The surface this antibody Fv covers is a lysine-bearing loop and the neighbouring helices and strand of an Alba-like domain-containing DNA/RNA-binding protein from flowering plants (Mesangiospermae).

Target sequence: MEGITEGVNKMSVSETQKKNRIQVSNTKKSLFFYVNLSKRYMQQYNEVELSALGMAISTVVTIAEILKNNGFAVEKKIRTLTVDMRDDPGARPIPKAKIEIVLGKTEKFDELMAAEAEQNGDNEEQQN

Starting Fv: VH: QVQLVQSGAEVKKPGASVKVSCKGSGYNFTEYSLHWVRQAPGQRLEWIGEIDPDYDFAYYNQKFKGRVTLTVDISASTAYMELSSLRSEDTAVYYCARLRLPNYSPDDPDVWGQGTLVTVSS VL: DVVMTQSPLSLPVTPGEPASISCRSSQSLFNPLGFNALNWYLQKPGQSPQLLIYGASNRASGVPDRFSGSGSGTDFTLKISRVEAEDVGVYYCMQQVTDPWTFGQGTKVEIK

Folding the sequences together gives this model.
């Protein structure tokens, strides 16, 4: 009983580092999972930071474009780079492309979130 | 190798709550979202929602607004679905699943739990 | 919500003969990432659903090559080139283009 509560608290309070950062992995989560998590982070922190390596880059760009086209976000920063990644110490580094995108709330963000919650009956898991 | 094993059948009265568990094994539990899907007798399958253990974030079909809660216990590699204010139309088999995503990730197979029958009757 | 409509809803077949199942969606299933987000599932009697086809036309691992999927946009077809006794069950299409993800009504395939 207490363990379940502690597990939930630990999962919801991961704040030692990137509170508003989403590292989009090799598409192991649905596209709209990331879209909705991004909305939650913009609501909580005013900005969301998205990053991806290699083949996940197309997914990050798609998330950003969905949020921008639906009026929720403006892009604040886009950075592209190549990073060297090692699987093991001593292994040859393998270059991978990386993108970082910072999105901020639009003036209409709160209005759109409220309209969406009214129509769709939003479940508020992390807001309180 | 990858398995999702669900808790046993439940019989509940209208107005009660039910909590179904789904234990994953054979893979890194935090790398994948889990989905919940139900099937009432003789009806089509119905997607309930998605939970991600890593981000502690769940996303729901609005049809279940305010009645469903998805949670995880990472240390037990177990996901939970709790459905409250049960009605007779909630009688269904409830599945957890690691679903194949529409993205271009070709090697991630669908894995479904065995299903949990929840019967709501007075 | 995207409405998924299957036909026929019941399909009695003779073993060894072909079968064809249609799935139509109320909107295009072309995913923003550039592919059709349409899956086919088989639910055998007493079992959980199992994935047959993803992305409209790709067979899942371990699925026999007698199963094939085709179509794009709003119209999709699942074909079984030679039905076997083990193929009985209910076939569902499902869209993954937008939330909530939705399923067709199902097509019950049975041996006559």
């Amino acid at each position: 009983m207490e363990g379940i509560t502690e597990g939930v608290n630990k999962m919801s309070v991961s704040e030692t580092q990137k509170k508003n950062r989403i590292q989009v992995s090799n598409t192991k989560k649905s596209l709209f999972f990331y879209v909705n998590l991004s909305k939650r982070y913009m609501q909580q922190y005013n900005e969301v930071e998205l990053s991806a390596l290699g083949m996940a880059i197309s997914t990050v760009v798609t998330i950003a474009e969905i949020l921008k086209n639906n009026g929720f976000a403006v892009e604040k920063k886009i950075r592209t780079l190549t990073v060297d990644m090692r699987d093991d110490p001593g292994a040859r580094p393998i270059p991978k492309a990386k993108i970082e995108i910072v999105l901020g709330k639009t003036e209409k963000f709160d209005e759109l979130m409220a309209a969406e919650a009214e129509q769709n009956g939003d479940n508020e898991e992390q807001q309180n | 190798q990858v398995q999702l094993v669900q808790s046993g059948a439940e019989v509940k009265k209208p107005g009660a709550s039910v909590k179904v568990s789904c234990k994953g094994s054979g893979y890194n539990f935090t790398e994948y979202s889990l989905h919940w899907v139900r099937q009432a007798p003789g009806q089509r399958l119905e997607w309930i929602g998605e939970i991600d253990p890593d981000y502690d974030f769940a996303y729901y079909n609005q049809k279940f607004k305010g009645r469903v809660t998805l949670t995880v216990d990472i240390s037990a590699s177990t996901a939970y679905m709790e459905l409250s204010s049960l009605r007779s139309e909630d009688t269904a088999v409830y599945y957890c699943a690691r679903l194949r995503l529409p993205n271009y990730s070709p090697d991630d197979p669908d894995v479904w739990g065995q299903g949990t029958l929840v019967t709501v009757s007075s | 919500d995207v409405v998924m409509t299957q036909s026929p809803l019941s399909l009695p077949v003779t073993p060894g003969e072909p079968a064809s199942i249609s799935c139509r969606s109320s909107q295009s299933l072309f995913n923003p990432l550039g592919f059709n987000a349409l899956n086919w599932y088989l639910q055998k009697p007493g079992q959980s659903p199992q994935l047959l086809i993803y992305g409209a036309s790709n067979r899942a691992s371990g699925v026999p090559d007698r199963f094939s999927g085709s179509g794009s946009g709003t119209d999709f077809t699942l074909k079984i080139s030679r039905v076997e006794a083990e193929d009985v069950g209910v076939y569902y299409c499902m869209q993954q283009v937008t939330d909530p993800w939705t399923f067709g009504q199902g097509t019950k395939v049975e041996i006559k």

Every structure here is computed, and every effect comes from a prediction model's assessment of the interface rather than a measurement. Antibody residues are marked heavy or light and numbered sequentially along each chain; all others belong to the target. Each mutant is compared with the parent sequence, meaning the best design so far.

The first mutant makes two swaps in CDR-H2, heavy Asp56 to Arg and heavy Tyr59 to Lys. The aspartate has no steady contact, while the tyrosine rests against Asn36. The pair is predicted to be very harmful, and no reliable binding mode emerges. Extra positive charge may suit this basic surface poorly, but neither swap can be blamed alone.

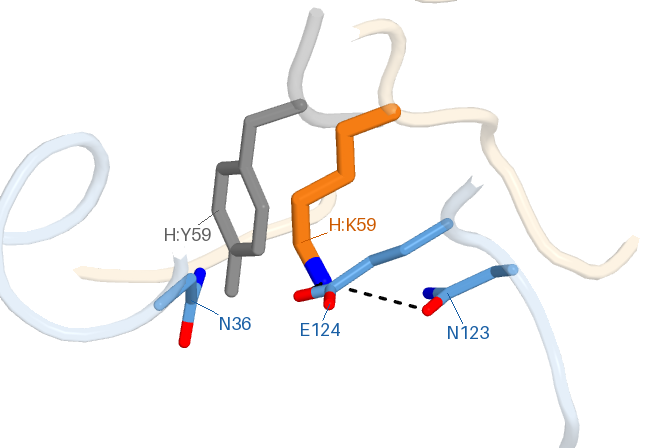
Heavy Tyr59 to Lys near target Asn36, Asn123 and Glu124, with the old side chain gray, the new one orange and target residues blue. In every panel, a dashed line is a polar contact in that particular model; a bond that most other predictions lack is treated as absent in the text.

In CDR-H3, heavy Tyr104 to Ser removes a ring that lies against Thr27. Affinity is expected to stay about the same, so the parent sequence stands. The pose shifts, the serine only grazes Asn26 and Thr27, and heavy Asn103 gains a hydrogen bond to the Asn26 backbone, which may offset the lost packing.

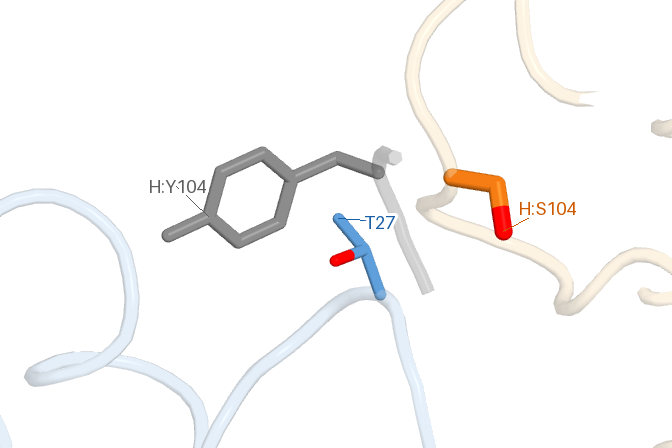
Heavy Tyr104 to Ser beside target Thr27, with the old binder laid onto the new pose.

Heavy Phe57 to Tyr adds a hydroxyl to a CDR-H2 ring nestled against Phe33, Asn36, Leu37 and Arg40. This is expected to reduce affinity sharply. The complex cannot be modelled with confidence, so it is only a guess that this partly hydrophobic site has trouble accommodating the hydroxyl.

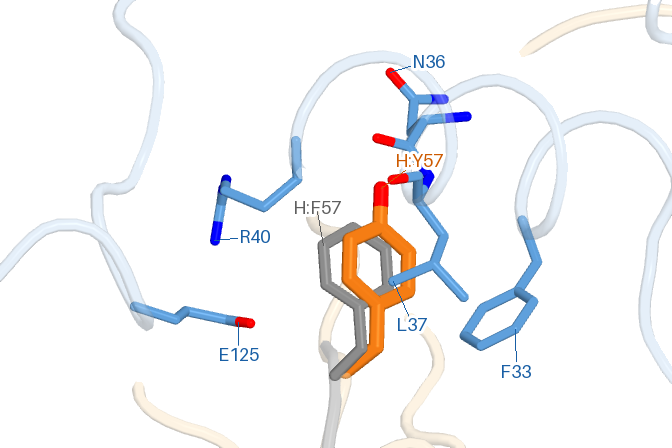
Heavy Phe57 to Tyr, laid onto the earlier pose, near target Phe33, Asn36, Leu37 and Arg40.

Heavy Asp54 to Glu lengthens a CDR-H2 side chain that has no steady partner. The swap is predicted to be helpful and joins the parent sequence. The glutamate forms a salt bridge with Lys29, probably because the extra methylene brings its charge within reach. Heavy Leu101 also picks up Thr27.

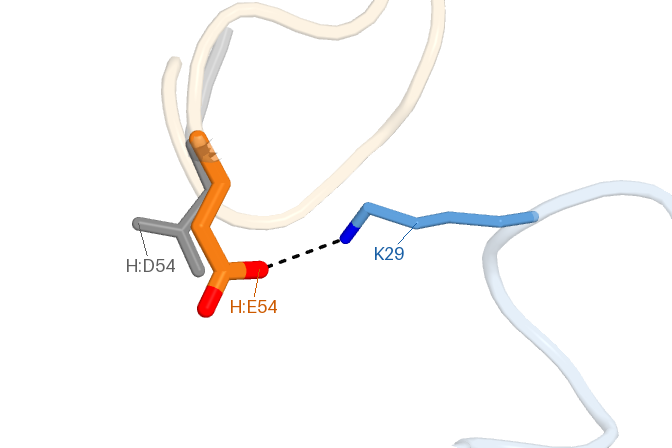
Heavy Asp54 to Glu beside target Lys29.

Next, heavy Asn103 to Gly removes a CDR-H3 side chain that hydrogen bonds to the Asn26 backbone in this parent. It is predicted to be harmless, though it is not kept. Glycine makes no lasting contact, suggesting that the bond adds little.

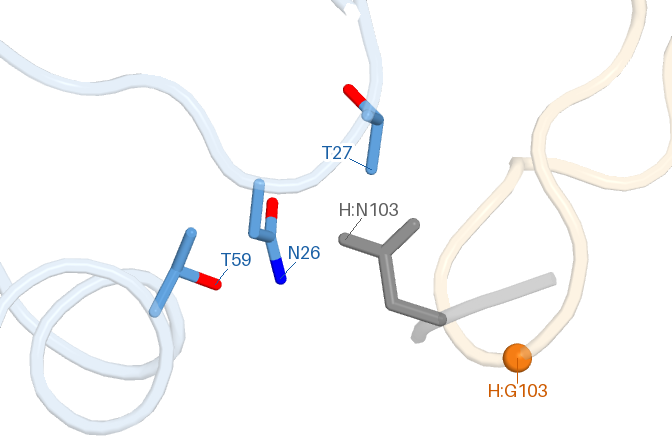
Heavy Asn103 to Gly near target Asn26, Thr27 and Thr59.

Light Asn31 to His changes a CDR-L1 residue with no consistent target contact. The mutant is expected to enhance affinity and becomes the parent sequence. Histidine settles against target Leu31, while light Pro32 loses its contact with Thr62. The ring plausibly covers the leucine better than a small amide can.

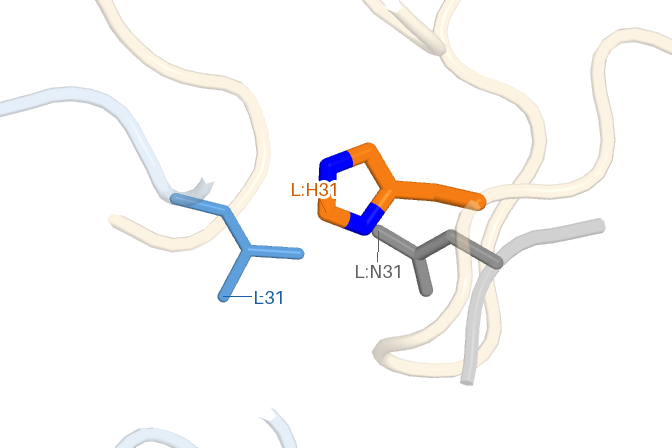
Light Asn31 to His beside target Leu31.

Heavy Phe57 to Tyr returns on this updated parent, where the phenylalanine still meets Phe33, Asn36, Leu37 and Arg40. The prediction is that it is harmful. Tyrosine keeps all those partners, so the contacts do not explain the loss; a cost for stripping water from the hydroxyl is one possibility.

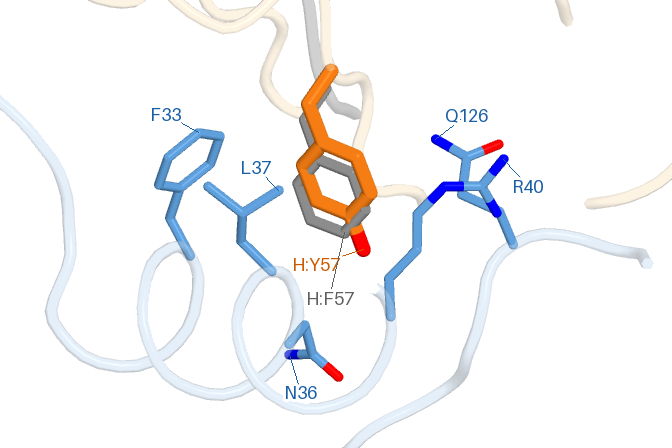
Heavy Phe57 to Tyr among target Phe33, Asn36, Leu37 and Arg40.

In CDR-H1, heavy Tyr32 to Gly deletes a ring that leans on Lys28. Little change in affinity is expected, and the parent keeps its tyrosine. Glycine merely brushes Lys28 and Lys29, so this aromatic contact appears dispensable.

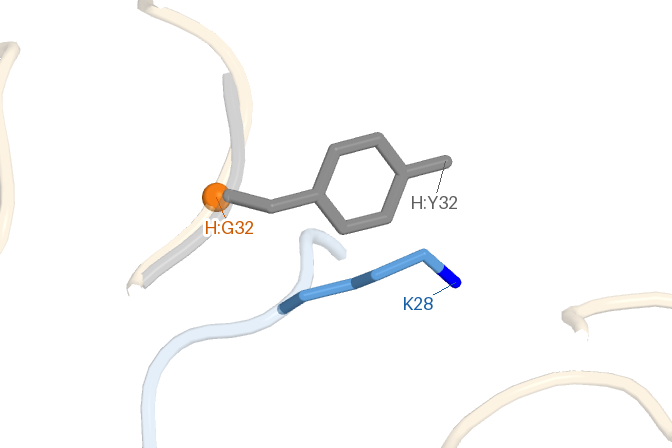
Heavy Tyr32 to Gly beside target Lys28.

Another mutant combines heavy Ser33 to Ala in CDR-H1 with heavy Tyr55 to Asp in CDR-H2. The serine skims Lys28 and Lys29, whereas the tyrosine lies against Ile22, Lys29, Phe33 and Leu37 and hydrogen bonds to the Gln23 backbone. Together they are expected to reduce affinity greatly. The pose moves, leaving alanine faintly touching Lys28 and aspartate faintly touching Lys29, and heavy Glu54 loses its salt bridge. Losing the ring is the likelier cause, although the swaps are not separated here.

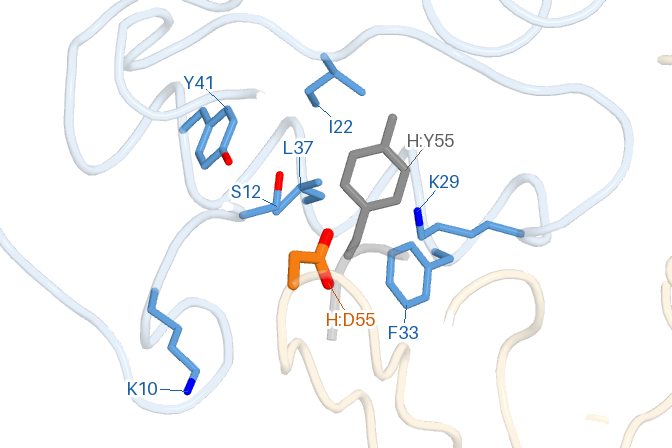
Heavy Tyr55 to Asp with target residues including Ile22, Lys29, Phe33 and Leu37.

Light Pro100 to Val alters a CDR-L3 position with no steady hold on the target. This one is predicted to be helpful and is carried forward. Valine makes no steady contact either, so the contacts offer no explanation. Replacing proline might let the loop settle differently.

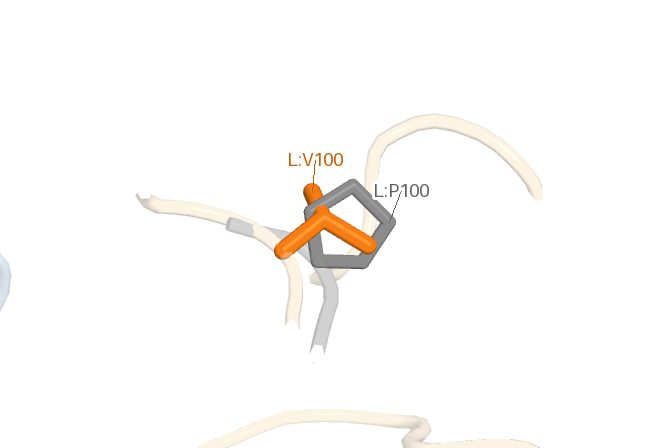
Light Pro100 to Val, with no target residue close enough to draw.

Heavy Asn103 to Gly comes up again, with the asparagine now only grazing Asn26 and Thr59. Once more it is predicted to be harmless and is not adopted. Glycine has no stable partner, consistent with a side chain that contributes little.

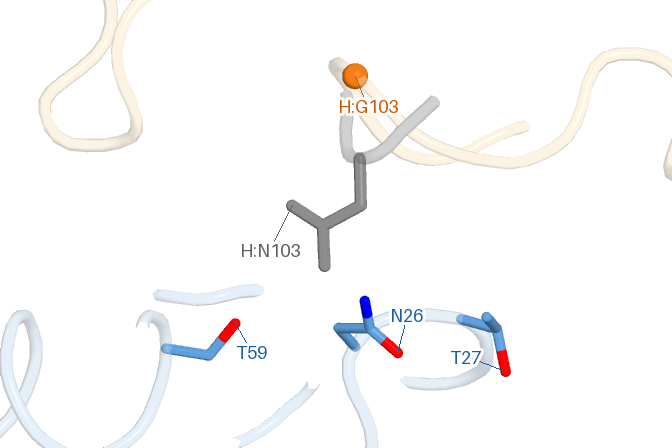
Heavy Asn103 to Gly alongside target Asn26, Thr27 and Thr59.

Heavy Phe57 to Asn and heavy Tyr59 to Thr replace two rings at once. The first covers Phe33, Asn36, Leu37 and Arg40, and the second now touches Phe32 and Asn36. The combination is predicted to be severely harmful. Asparagine hydrogen bonds to Arg40, threonine hardly reaches Asn36, and hydrogen bonds vanish between heavy Ser33 and Lys28 and between heavy Glu50 and Ser30. Small polar groups apparently cannot replace broad packing on this helix, though each swap's share is unknown.

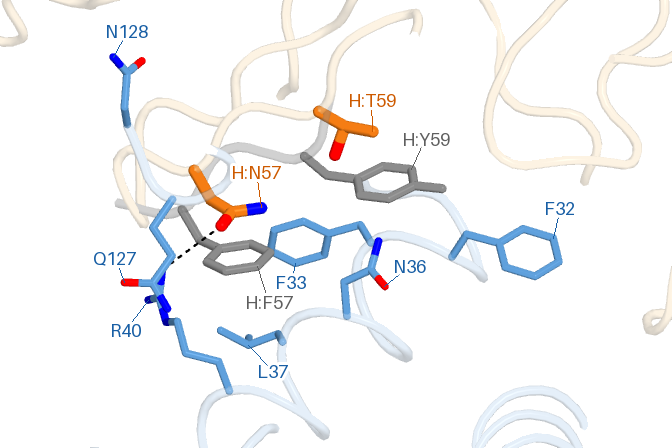
Heavy Phe57 to Asn and heavy Tyr59 to Thr near target Phe32, Phe33, Asn36, Leu37 and Arg40.

Light Val97 to Ala trims a CDR-L3 residue in marginal contact with Phe32. The expected affinity is about unchanged, and valine stays. Alanine is just as peripheral, while light Pro32 gains packing against Phe32. The trimmed methyl groups seem to matter little.

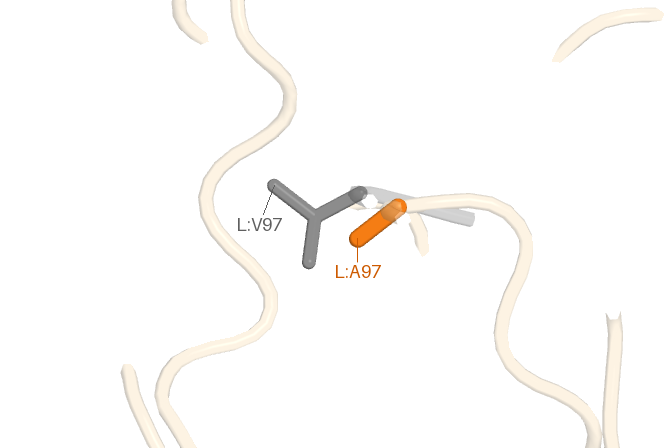
Light Val97 to Ala, with no target residue near enough to show.

Heavy Tyr55 to Asn replaces the ring that spans Ile22, Lys29, Phe33 and Leu37 and bonds to the Gln23 backbone. Made alone, this swap is expected to reduce affinity. Asparagine retains only Leu37, and heavy Glu50 loses its bond to the Ser30 backbone, although light Pro32 gains Phe32. A short side chain probably cannot bridge strand and helix, which also fits the aspartate mutant.

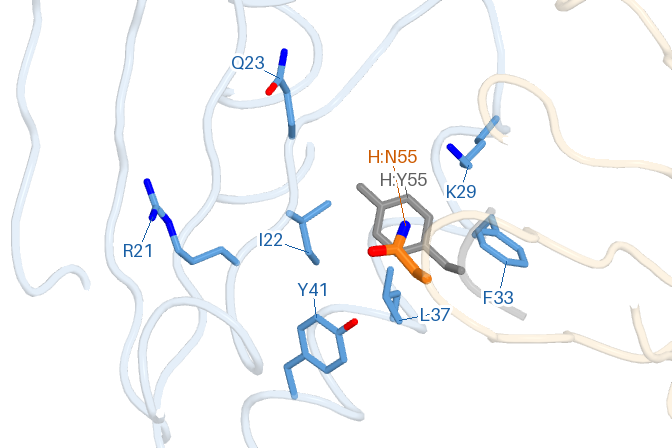
Heavy Tyr55 to Asn with target residues including Ile22, Gln23, Lys29, Phe33 and Leu37.

Heavy Asp52 to Pro changes a CDR-H2 residue that sits against Lys29 and Phe33 and forms a salt bridge with that lysine. Proline is predicted to be harmful here. It keeps both packing partners in a shifted pose, but the salt bridge is gone. The missing charge, the constrained backbone or both may be responsible.

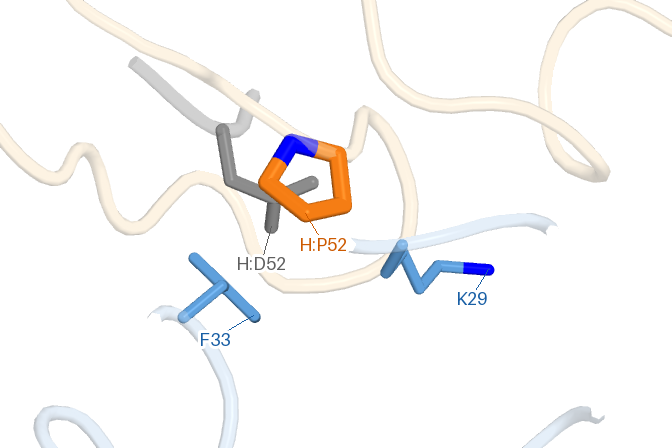
Heavy Asp52 to Pro beside target Lys29 and Phe33.

Heavy Glu31 to Asp in CDR-H1 is paired with heavy Tyr104 to Ser. The glutamate makes a salt bridge with Lys28 and a backbone hydrogen bond to Lys29, while the tyrosine by now has no steady contact. The pair is expected to enhance affinity, and both swaps are kept. In a shifted pose, aspartate holds the Lys28 bridge and serine grazes Thr27. Heavy Thr30 gains a backbone hydrogen bond to Lys29 and light Leu33 reaches target Leu31, while heavy Ser33 and heavy Glu50 lose their bonds to Lys28 and Ser30, respectively. The overall fit may be better. The serine swap was neutral on an earlier parent, but that does not isolate either swap here.

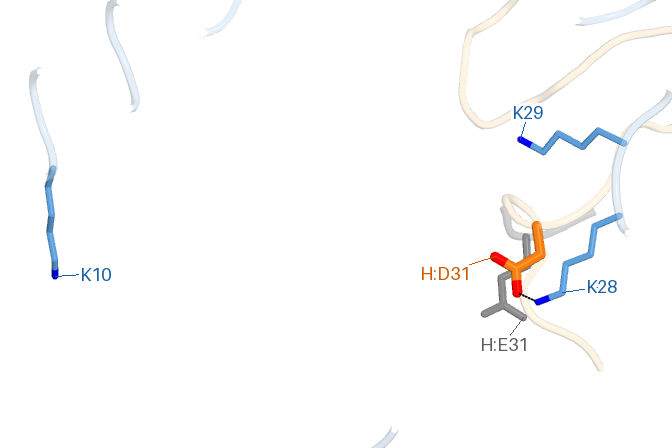
Heavy Glu31 to Asp near target Lys10, Lys28 and Lys29.

That mutant is the best design overall, with a confidently modelled interface and a large predicted improvement over the start. It carries heavy Glu31 to Asp, heavy Asp54 to Glu, heavy Tyr104 to Ser, light Asn31 to His and light Pro100 to Val.

Final Fv: VH: QVQLVQSGAEVKKPGASVKVSCKGSGYNFTDYSLHWVRQAPGQRLEWIGEIDPEYDFAYYNQKFKGRVTLTVDISASTAYMELSSLRSEDTAVYYCARLRLPNSSPDDPDVWGQGTLVTVSS VL: DVVMTQSPLSLPVTPGEPASISCRSSQSLFHPLGFNALNWYLQKPGQSPQLLIYGASNRASGVPDRFSGSGSGTDFTLKISRVEAEDVGVYYCMQQVTDVWTFGQGTKVEIK

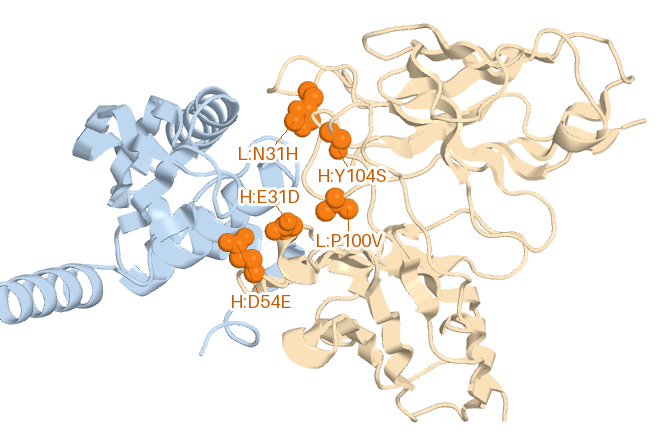
The whole final complex, target pale blue and binder pale orange, with side chains that differ from the start as orange spheres.

For this target, the predictions favor an aromatic CDR-H2: tyrosine at heavy 55 spanning Ile22, Phe33 and Leu37, and phenylalanine at heavy 57 against the helix from Phe33 to Arg40. Heavy Tyr59 packs alongside, though it is never changed alone. They also favor acidic side chains facing the lysine loop, with heavy Asp31 at Lys28 and heavy Asp52 and heavy Glu54 at Lys29. On the light chain, they prefer histidine at 31 against target Leu31 and, for unclear reasons, valine at 100.

Heavy 32, 103 and 104 and light 97 tolerate smaller residues. The changes to avoid, by these predictions, are small polar replacements for the CDR-H2 rings, a hydroxyl on the ring at heavy 57, proline at heavy 52 and, less certainly, added positive charge in that loop.